# Reading the interface of an antibody Fv against USP19

The starting design was a 235-residue antibody Fv with no well-defined position on its target, a portion of human ubiquitin carboxyl-terminal hydrolase 19 (USP19). All structures and binding outcomes here were computed, and none came from an assay.

Target sequence: LAFVKNDSYEKGPDSVVVHVYVKEICRDTSRVLFREQDFTLIFQTRDGNFLRLHPGCGPHTTFRWQVKLRNLIEPEQCTFCFTASRIDICLRKRQSQRWGGLE

Starting Fv: VH: QVQLVQSGAEVKKPGASVKVSCKASGYTFTDYRIHWVRQAPGQGLEWMGRINPSGGSTKYAPRLQDRVTMTRDTSTSTVYMELSSLRSEDTAVYYCARDEIVGATEVYYFDYWGQGTTVTVSS VL: DVVMTQSPLSLPVTLGQPASISCKSSQSLVYSDGNTYLNWFQQRPGQSPRRLIYKVSNRDSGVPDRFSGSGSGTDFTLKISRVEAEDVGVYYCMQGTHWPYTFGQGTRLEIK

Predicted starting complex, target first:
């Protein structure tokens, strides 16, 4: 679907934090779906800079970004938060081990 | 396409137990939670609990937690709901329903429902 | 438990006319993430419930645009702009914000 600017880092032995740099997320229609070894960010946005990079898309367009993860997570212990400037995703690792990368 | 197919109708006596199955197809079974909701004749809907098939974790309505057990079999993509010590007020249609897992928040659900299983408890 | 109160409980409507169903909760349904987890379900005669509206105002896939939801806090409304014969059934609101999850009593919509 869309390429989103992102980064990630490991936060201690149990968590991976992912930042997605899209502004003005429509909270009512946006969410993150977590599965055992992937997540899918589903969102709508009014971020003009983001929308200009996706011709034919607008504020009512639903974007999807799916990431296949290097290791297993606990879906029911993951969280996400929409801020003014980005989306923060916290993945709870199933096993306390270093991943060395998100994917 | 997503389907949830439930086992057939049951007639039980007070004090017995009933075990209703819900077989999932058309999606990855371990990616979604399964909830159970019942509807007594002429009444509204009552949420009973849910199970996450990936690890088998459960959460039950406080009113029923002493009597309800939910299990799953990932090899057959099937969830089971067992209700024990049956009473006449347990007479109802029992539905399974699917929801998405959106992390620690358990508030986004019920996009697909099973056809319902009638359980009748009579003396 | 959060009590969800619907009104009216019985709603006879002439075909082609609008319908409006109220749902009130005994507590605010605004969750700590800022979202409001108020959902609407339709149960046609002899069928399983079907999700119509999630998070107050978002129509589910395949739901006609004559259905709309609105409200905030503790007061919510489902509207049907032009009732059609296929809309006959019982409509439930449901809250997913507070443990345990609870439904309204239902509103039976009929064609008069």
């Amino acid at each position: 679907l869309a390429f989103v600017k992102n980064d990630s880092y490991e936060k201690g032995p149990d968590s991976v934090v992912v930042h997605v740099y899209v502004k003005e997320i429509c909270r009512d229609t946006s969410r993150v779906l977590f599965r055992e070894q992937d997540f899918t960010l589903i969102f709508q946005t009014r971020d003009g800079n983001f929308l200009r990079l996706h011709p034919g898309c607008g504020p009512h367009t639903t974007f999807r970004w799916q990431v296949k993860l290097r290791n297993l997570i606990e879906p029911e212990q993951c969280t996400f938060c929409f801020t003014a400037s980005r989306i923060d995703i916290c993945l709870r690792k199933r096993q306390s081990q270093r991943w060395g990368g998100l994917e | 396409q997503v389907q949830l197919v439930q086992s057939g109708a049951e007639v039980k006596k007070p004090g017995a137990s009933v075990k209703v199955s819900c077989k999932a197809s058309g999606y990855t079974f371990t990616d979604y939670r399964i909830h159970w909701v019942r509807q007594a004749p002429g009444q509204g809907l009552e949420w009973m609990g849910r199970i996450n098939p990936s690890g088998g974790s459960t959460k039950y309505a406080p009113r029923l937690q002493d009597r309800v057990t939910m299990t799953r079999d990932t090899s057959t993509s099937t969830v089971y709901m067992e209700l024990s010590s049956l009473r006449s007020e347990d007479t109802a249609v029992y539905y399974c329903a699917r929801d998405e897992i959106v992390g620690a928040t358990e508030v986004y659900y019920f996009d697909y429902w099973g056809q319902g299983t009638t359980v009748t408890v009579s003396s | 438990d959060v009590v969800m109160t619907q009104s009216p409980l019985s709603l006879p409507v002439t075909l082609g006319q609008p319908a409006s169903i109220s749902c009130k909760s005994s507590q605010s349904l605004v969750y700590s993430d800022g979202n409001t987890y108020l959902n609407w379900f339709q149960q046609r005669p002899g069928q399983s419930p079907r999700r119509l509206i999630y998070k107050v105002s978002n129509r589910d896939s395949g739901v006609p645009d004559r259905f709309s939801g609105s409200g905030s806090g503790t007061d919510f409304t489902l509207k049907i702009s032009r009732v059609e014969a296929e809309d006959v059934g019982v409509y439930y609101c449901m809250q997913g914000t507070h443990w345990p999850y609870t439904f309204g009593q239902g509103t039976r919509l009929e064609i008069k």

Numbering runs sequentially along each chain, without an antibody numbering scheme. Binder residues are marked VH or VL. Each variant was built on the working design, meaning the best one up to that point, and compared with it.

## VH loops and the target's acidic residues

The variant combining VH R33Y, N52Y and S57R was predicted to gain affinity over the start. It settled into a defined pose, with VH Y33 hydrogen-bonded to target E76 and resting against it. VH Y52 hydrogen-bonded to target E36 and lay against P75 and E76, while VH R57 formed salt bridges with target E74 and E76. Hydroxyl donors and a positive charge plausibly suited these carboxylates, though no single edit could take the credit. This became the working design.

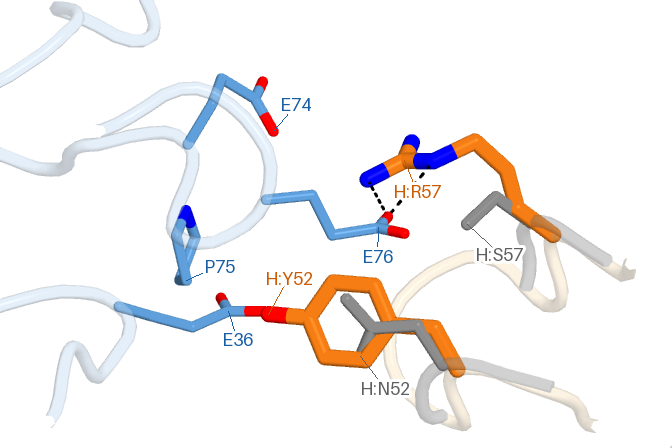
VH N52Y and S57R beside target E36, E74, P75 and E76, with old side chains in gray, new ones in orange and target residues in blue. Throughout, dashed lines are the polar contacts of just the one model drawn; the text follows the consensus of the predictions, so the two can differ.

There was reason to expect that VH T30Y, D31Y and A104I together made binding much weaker. Beforehand, VH T30 had grazed target E36, VH D31 had leaned on target R35, and VH A104 had shared backbone hydrogen bonds with target E76 and C78. Afterward, the Fv could not be placed reliably. Three larger side chains may have prevented such a close approach, and none was kept.

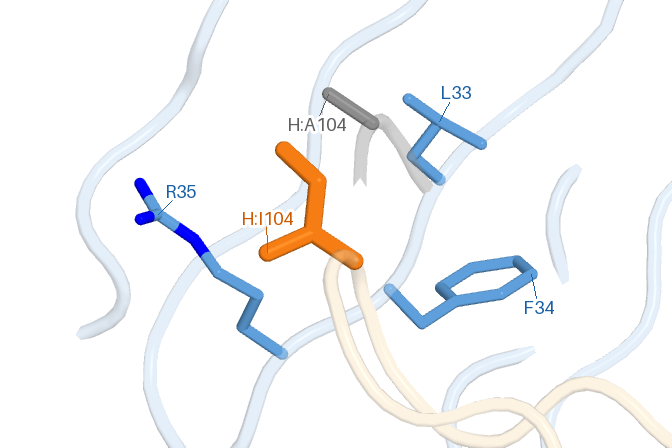
VH A104I near target L33, F34 and R35, with the old binder laid onto the new pose.

With VH Y52N, R57S and I101L in place, the binder was predicted to underperform the working design, which stayed unchanged. The two reversions removed the tyrosine that reached target E36 and the arginine that paired with target E74 and E76. VH I101 had bonded backbone to backbone with target F34 and rested on P75. No dependable pose remained, so the effect of leucine's different branching could not be separated from that of the reversions.

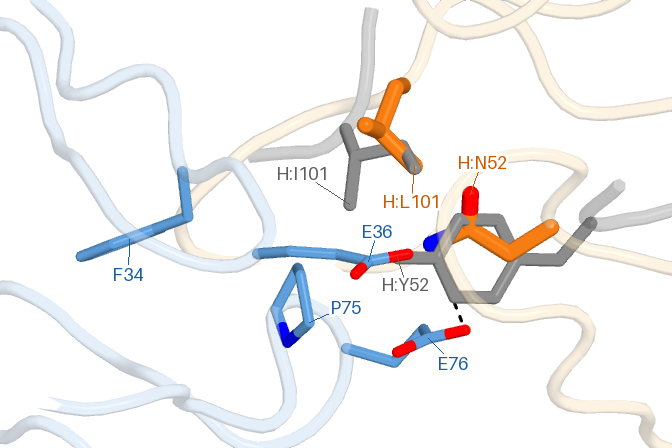
VH I101L and Y52N with target F34, E36, P75 and E76.

The variant carrying VH Y52N, S54R and R57S was classed by prediction as strongly affinity-lowering. Besides repeating those reversions, it replaced VH S54, a hydrogen-bond partner of target E36, and the pose became uncertain. Arginine near a glutamate looks attractive, but it may have been too long for a gap that serine already spanned. The edits were dropped.

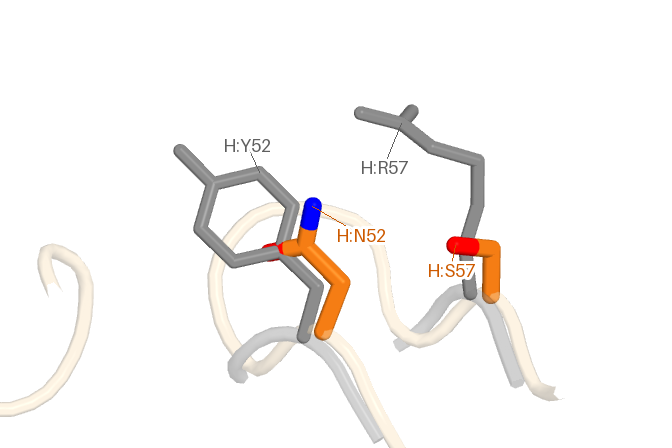
VH Y52N and R57S, with the old binder laid onto the new pose and no target residue near enough to draw.

Against the target, the VH Y52N, R57S and T105F variant performed far worse than the working design in the calculations. VH T105 had made no lasting target contact, and with phenylalanine there and both reversions present, no clear binding position emerged. The ring might have disturbed CDR-H3, but the contacts did not explain the size of the loss. This variant was also set aside.

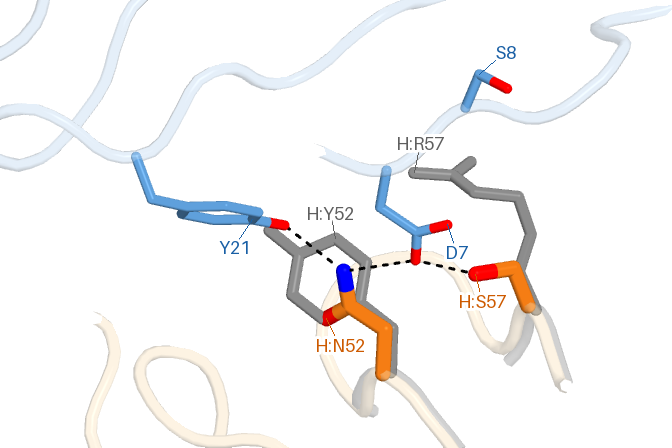
VH Y52N and R57S near target D7, S8 and Y21, with the old binder overlaid on the new pose.

## CDR-L2, CDR-H3 and the target loops

The variant pairing VH Y52N and R57S with VL K55R was predicted to gain affinity. VH N52 and S57 both hydrogen-bonded to target E76, replacing the contacts of the larger residues. VL K55 had bonded to the backbone of target R27 and D28, whereas VL R55 kept just the D28 bond and the packing against that residue. VH A104 also came to rest on target Q77.

The reversions were therefore tolerable in this setting, although the modest contact changes did not clearly account for the gain. The new working design differed from the start only by VH R33Y and VL K55R.

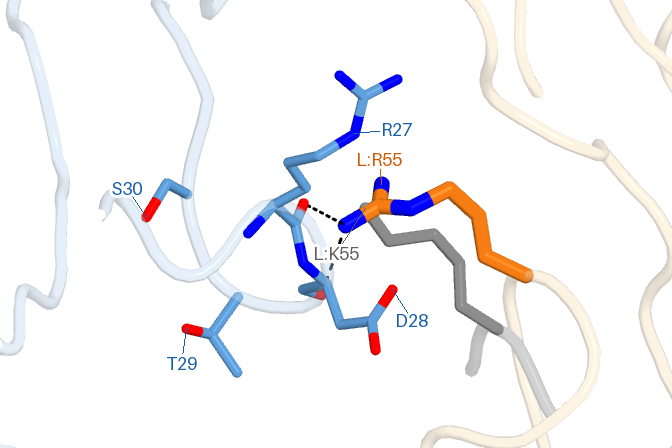
VL K55R beside target R27, D28, T29 and S30.

There were grounds to expect much weaker binding from VH A104Y with VL R55K. VH A104 had sat against target Q77, its backbone bonded to target E76 and C78, and VL R55 had held target D28. The variant had no settled pose and was discarded. Both isoleucine and tyrosine at VH 104 had now accompanied large losses, suggesting limited room, though neither was tested alone.

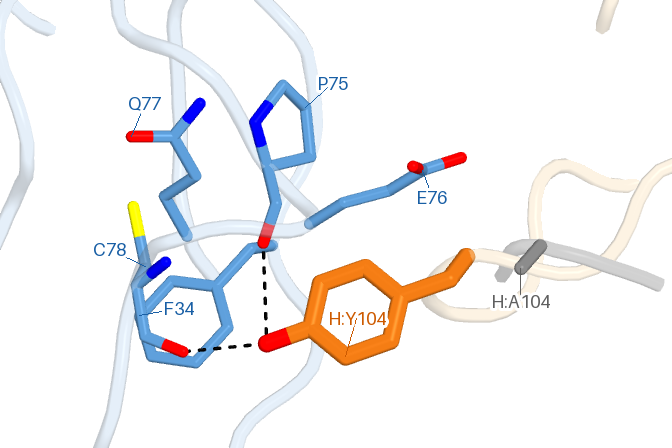
VH A104Y near target F34, P75, E76, Q77 and C78, with the old binder laid onto the new pose.

With VH E106D, VH V107Y and VL R55K in place, the modelled binder fell far short of the working design. VH E106 had been close to the like-charged target E76, VH V107 had lacked a steady partner, and VL R55 had engaged target D28. Aspartate shortened the acid without removing its charge, while tyrosine added bulk next door. Without a trustworthy pose, the cause stayed unresolved, and nothing was carried forward.

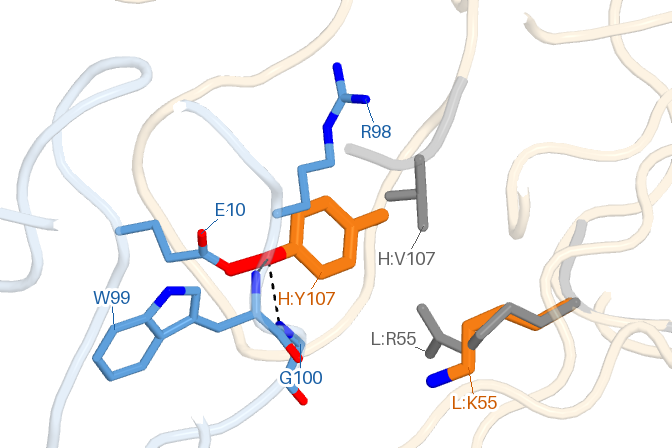
VH V107Y and VL R55K with target E10, R98, W99 and G100, the old binder overlaid on the new pose.

## Around target D28 and the R31 strand

The combination of VH S57R and V102L with VL R55K and N58R was rated affinity-enhancing in the prediction. VL N58 had simply rested on target D28, whereas VL R58 formed a salt bridge with it. VH V102 had only brushed target V32, L33, F34 and F80, while the longer VH L102 packed against target R31.

VH R57 traded serine's hydrogen bond for packing on target E76, and VL K55 retained the bond to the target D28 backbone. Elsewhere, VL N35 gained a bond to the target R27 backbone, and VH A104 left target Q77. Better charge pairing and a longer hydrophobic reach were plausible contributors, and all four edits entered the working design.

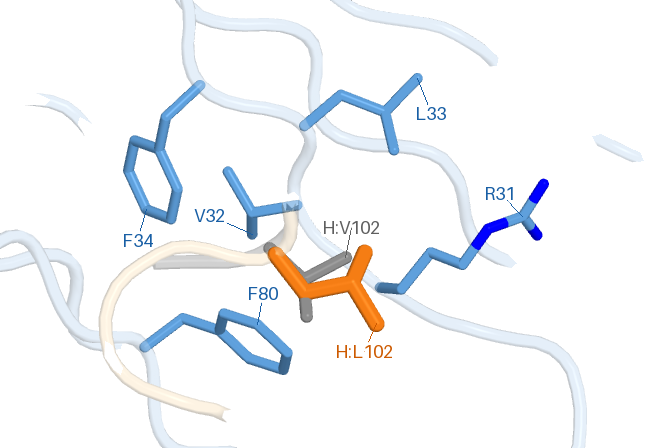
VH V102L beside target R31, V32, L33, F34 and F80.

The variant with VH R57S, VH L102V and VL R58Y performed worse than the working design in modelled binding. VH S57 recovered its hydrogen bond to target E76, and VH V102 returned to glancing contacts. VL Y58 hydrogen-bonded to target D28 and lay against D28 and T29, while VH I101 picked up target P75. These additions apparently did not make up for losing the salt bridge and the leucine packing, so the edits were not kept.

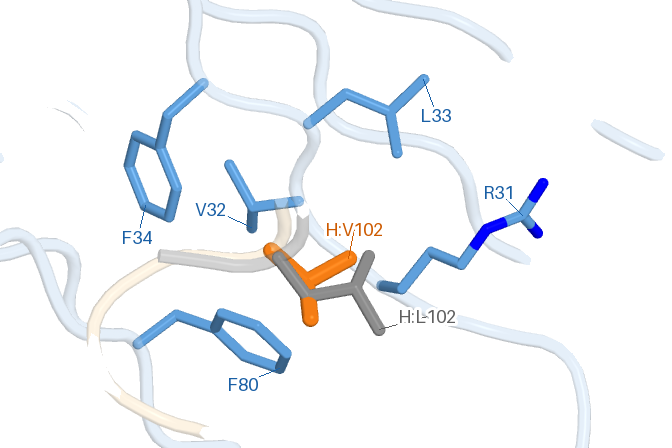
VH L102V beside target R31, V32, L33, F34 and F80.

## CDR-L3 and CDR-H3

The VL W99Y variant was predicted to gain affinity. Neither aromatic residue touched the target consistently. Elsewhere, VH R57 gained a salt bridge with target E74, and VH A104 lost its backbone bond to target E76. As the sole edit, VL W99Y earned the credit, but its effect was presumably indirect, perhaps through the smaller ring letting neighboring loops settle differently. It joined the working design.

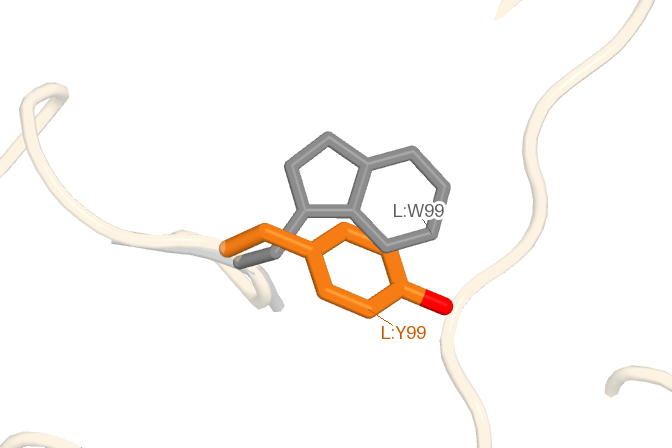
VL W99Y, with no target residue near enough to draw.

There was reason to expect that VH I101Y, L102F and Y109E made binding far weaker. VH I101 had bonded to the target F34 backbone, VH L102 had packed against target R31, and VH Y109 had skimmed that same arginine. The variant had no clear pose and was dropped. Adjacent rings may have crowded the target strand, and nothing showed that the new glutamate paired with target R31.

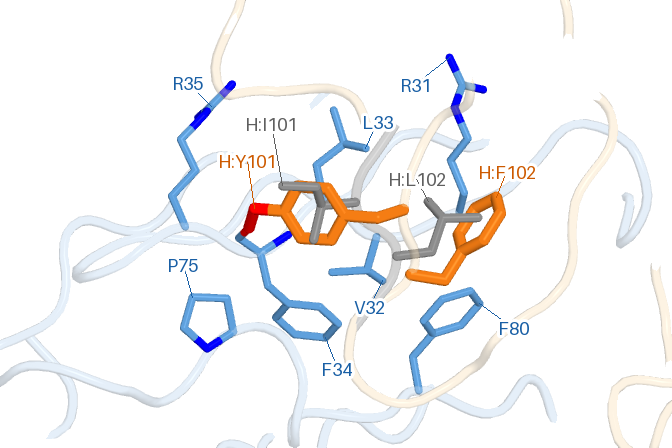
VH L102F and I101Y with target R31 through R35, P75 and F80.

With VH L102T in place, the binder appeared in the prediction to underperform the working design. Threonine still packed against target R31, but VH E100 stopped doing so, and VH R57 lost its salt bridge to target E74. New hydrogen bonds linked VH A104 to target E76, VL D33 to target R27 and VL N35 to target D28, without offsetting the loss. Leucine stayed, its length and flexibility perhaps seating the loop better than a short, beta-branched residue could.

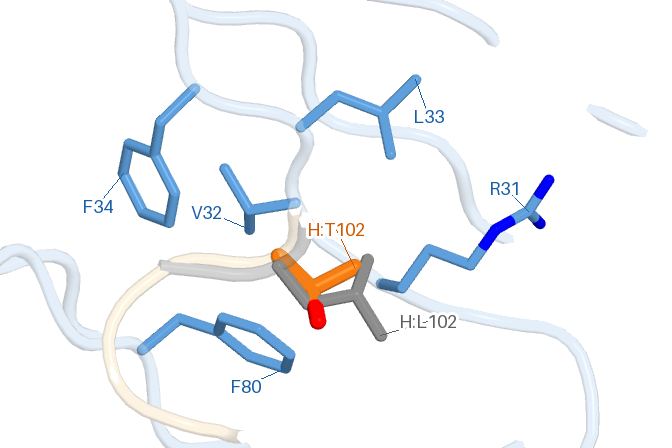
VH L102T beside target R31, V32, L33, F34 and F80.

## CDR-H2 and the VL loops

The variant with VH R57S, VL R58N and VL Y99W was classed as affinity-lowering in the calculations. VH R57 had formed salt bridges with target E74 and E76, and VL R58 with target D28. Their neutral replacements hydrogen-bonded to target E76 and D28, respectively. VL W99 made no steady contact, and VH A104 regained its backbone bond to target E76. Lost charge pairing probably mattered, but undoing the favorable VL 99 edit could also explain the decline. The working design was retained.

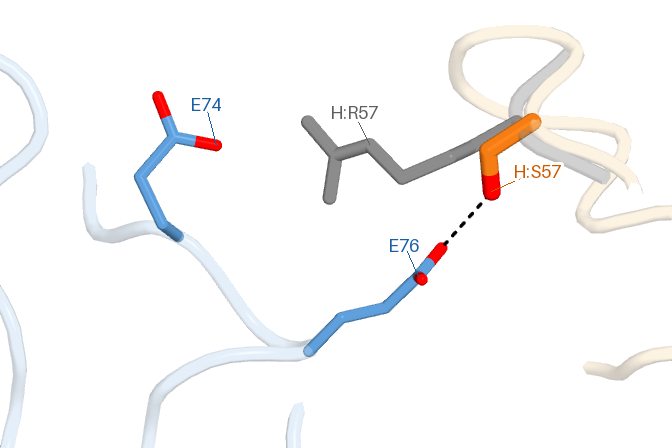
VH R57S beside target E74 and E76.

## The interface as a whole

The best design overall was the one that introduced VL W99Y, and it also carried VH R33Y, VH S57R, VH V102L and VL N58R. It was predicted to bind far better than the start, with moderate confidence in the modelled interface.

Final Fv: VH: QVQLVQSGAEVKKPGASVKVSCKASGYTFTDYYIHWVRQAPGQGLEWMGRINPSGGRTKYAPRLQDRVTMTRDTSTSTVYMELSSLRSEDTAVYYCARDEILGATEVYYFDYWGQGTTVTVSS VL: DVVMTQSPLSLPVTLGQPASISCKSSQSLVYSDGNTYLNWFQQRPGQSPRRLIYKVSRRDSGVPDRFSGSGSGTDFTLKISRVEAEDVGVYYCMQGTHYPYTFGQGTRLEIK

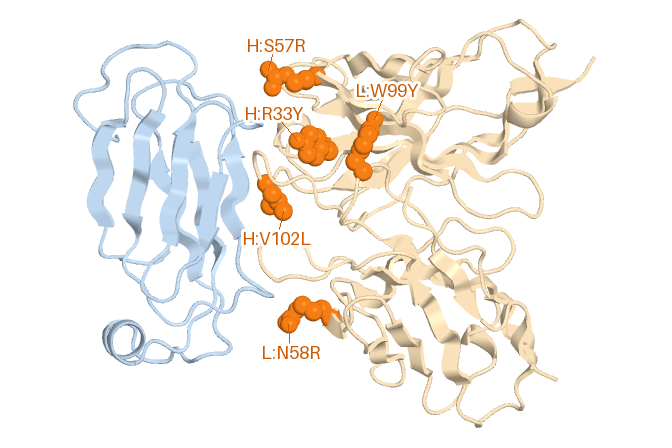
The whole final complex, with the target in pale blue, the binder in pale orange and side chains that differ from the start as orange spheres.

The predictions favored positive charges and hydrogen-bond donors facing the target's acidic loops. VH R50 and R57 paired with target E76, with VH R57 also reaching E74, supported by packing from VH Y33 and a hydrogen bond from VH N52. The small, polar VH S54 served target E36. VL R58 paired with target D28, while VL N35 and K55 held that loop's backbone.

Along the target strand, the favored arrangement had an acid at VH 100 and leucine at VH 102 against target R31, with VH D31 on target R35. VH I101 and the small VH A104 made backbone bonds to target F34 and C78, respectively. Away from direct contact, tyrosine was preferred to tryptophan at VL 99. The predictions argued against threonine at VH 102 and, with less certainty because the edits came in groups, against a long side chain at VH 54 or extra bulk at VH 30, 31 and 104. Every variant that added an aromatic ring to CDR-H3 was predicted to bind far worse.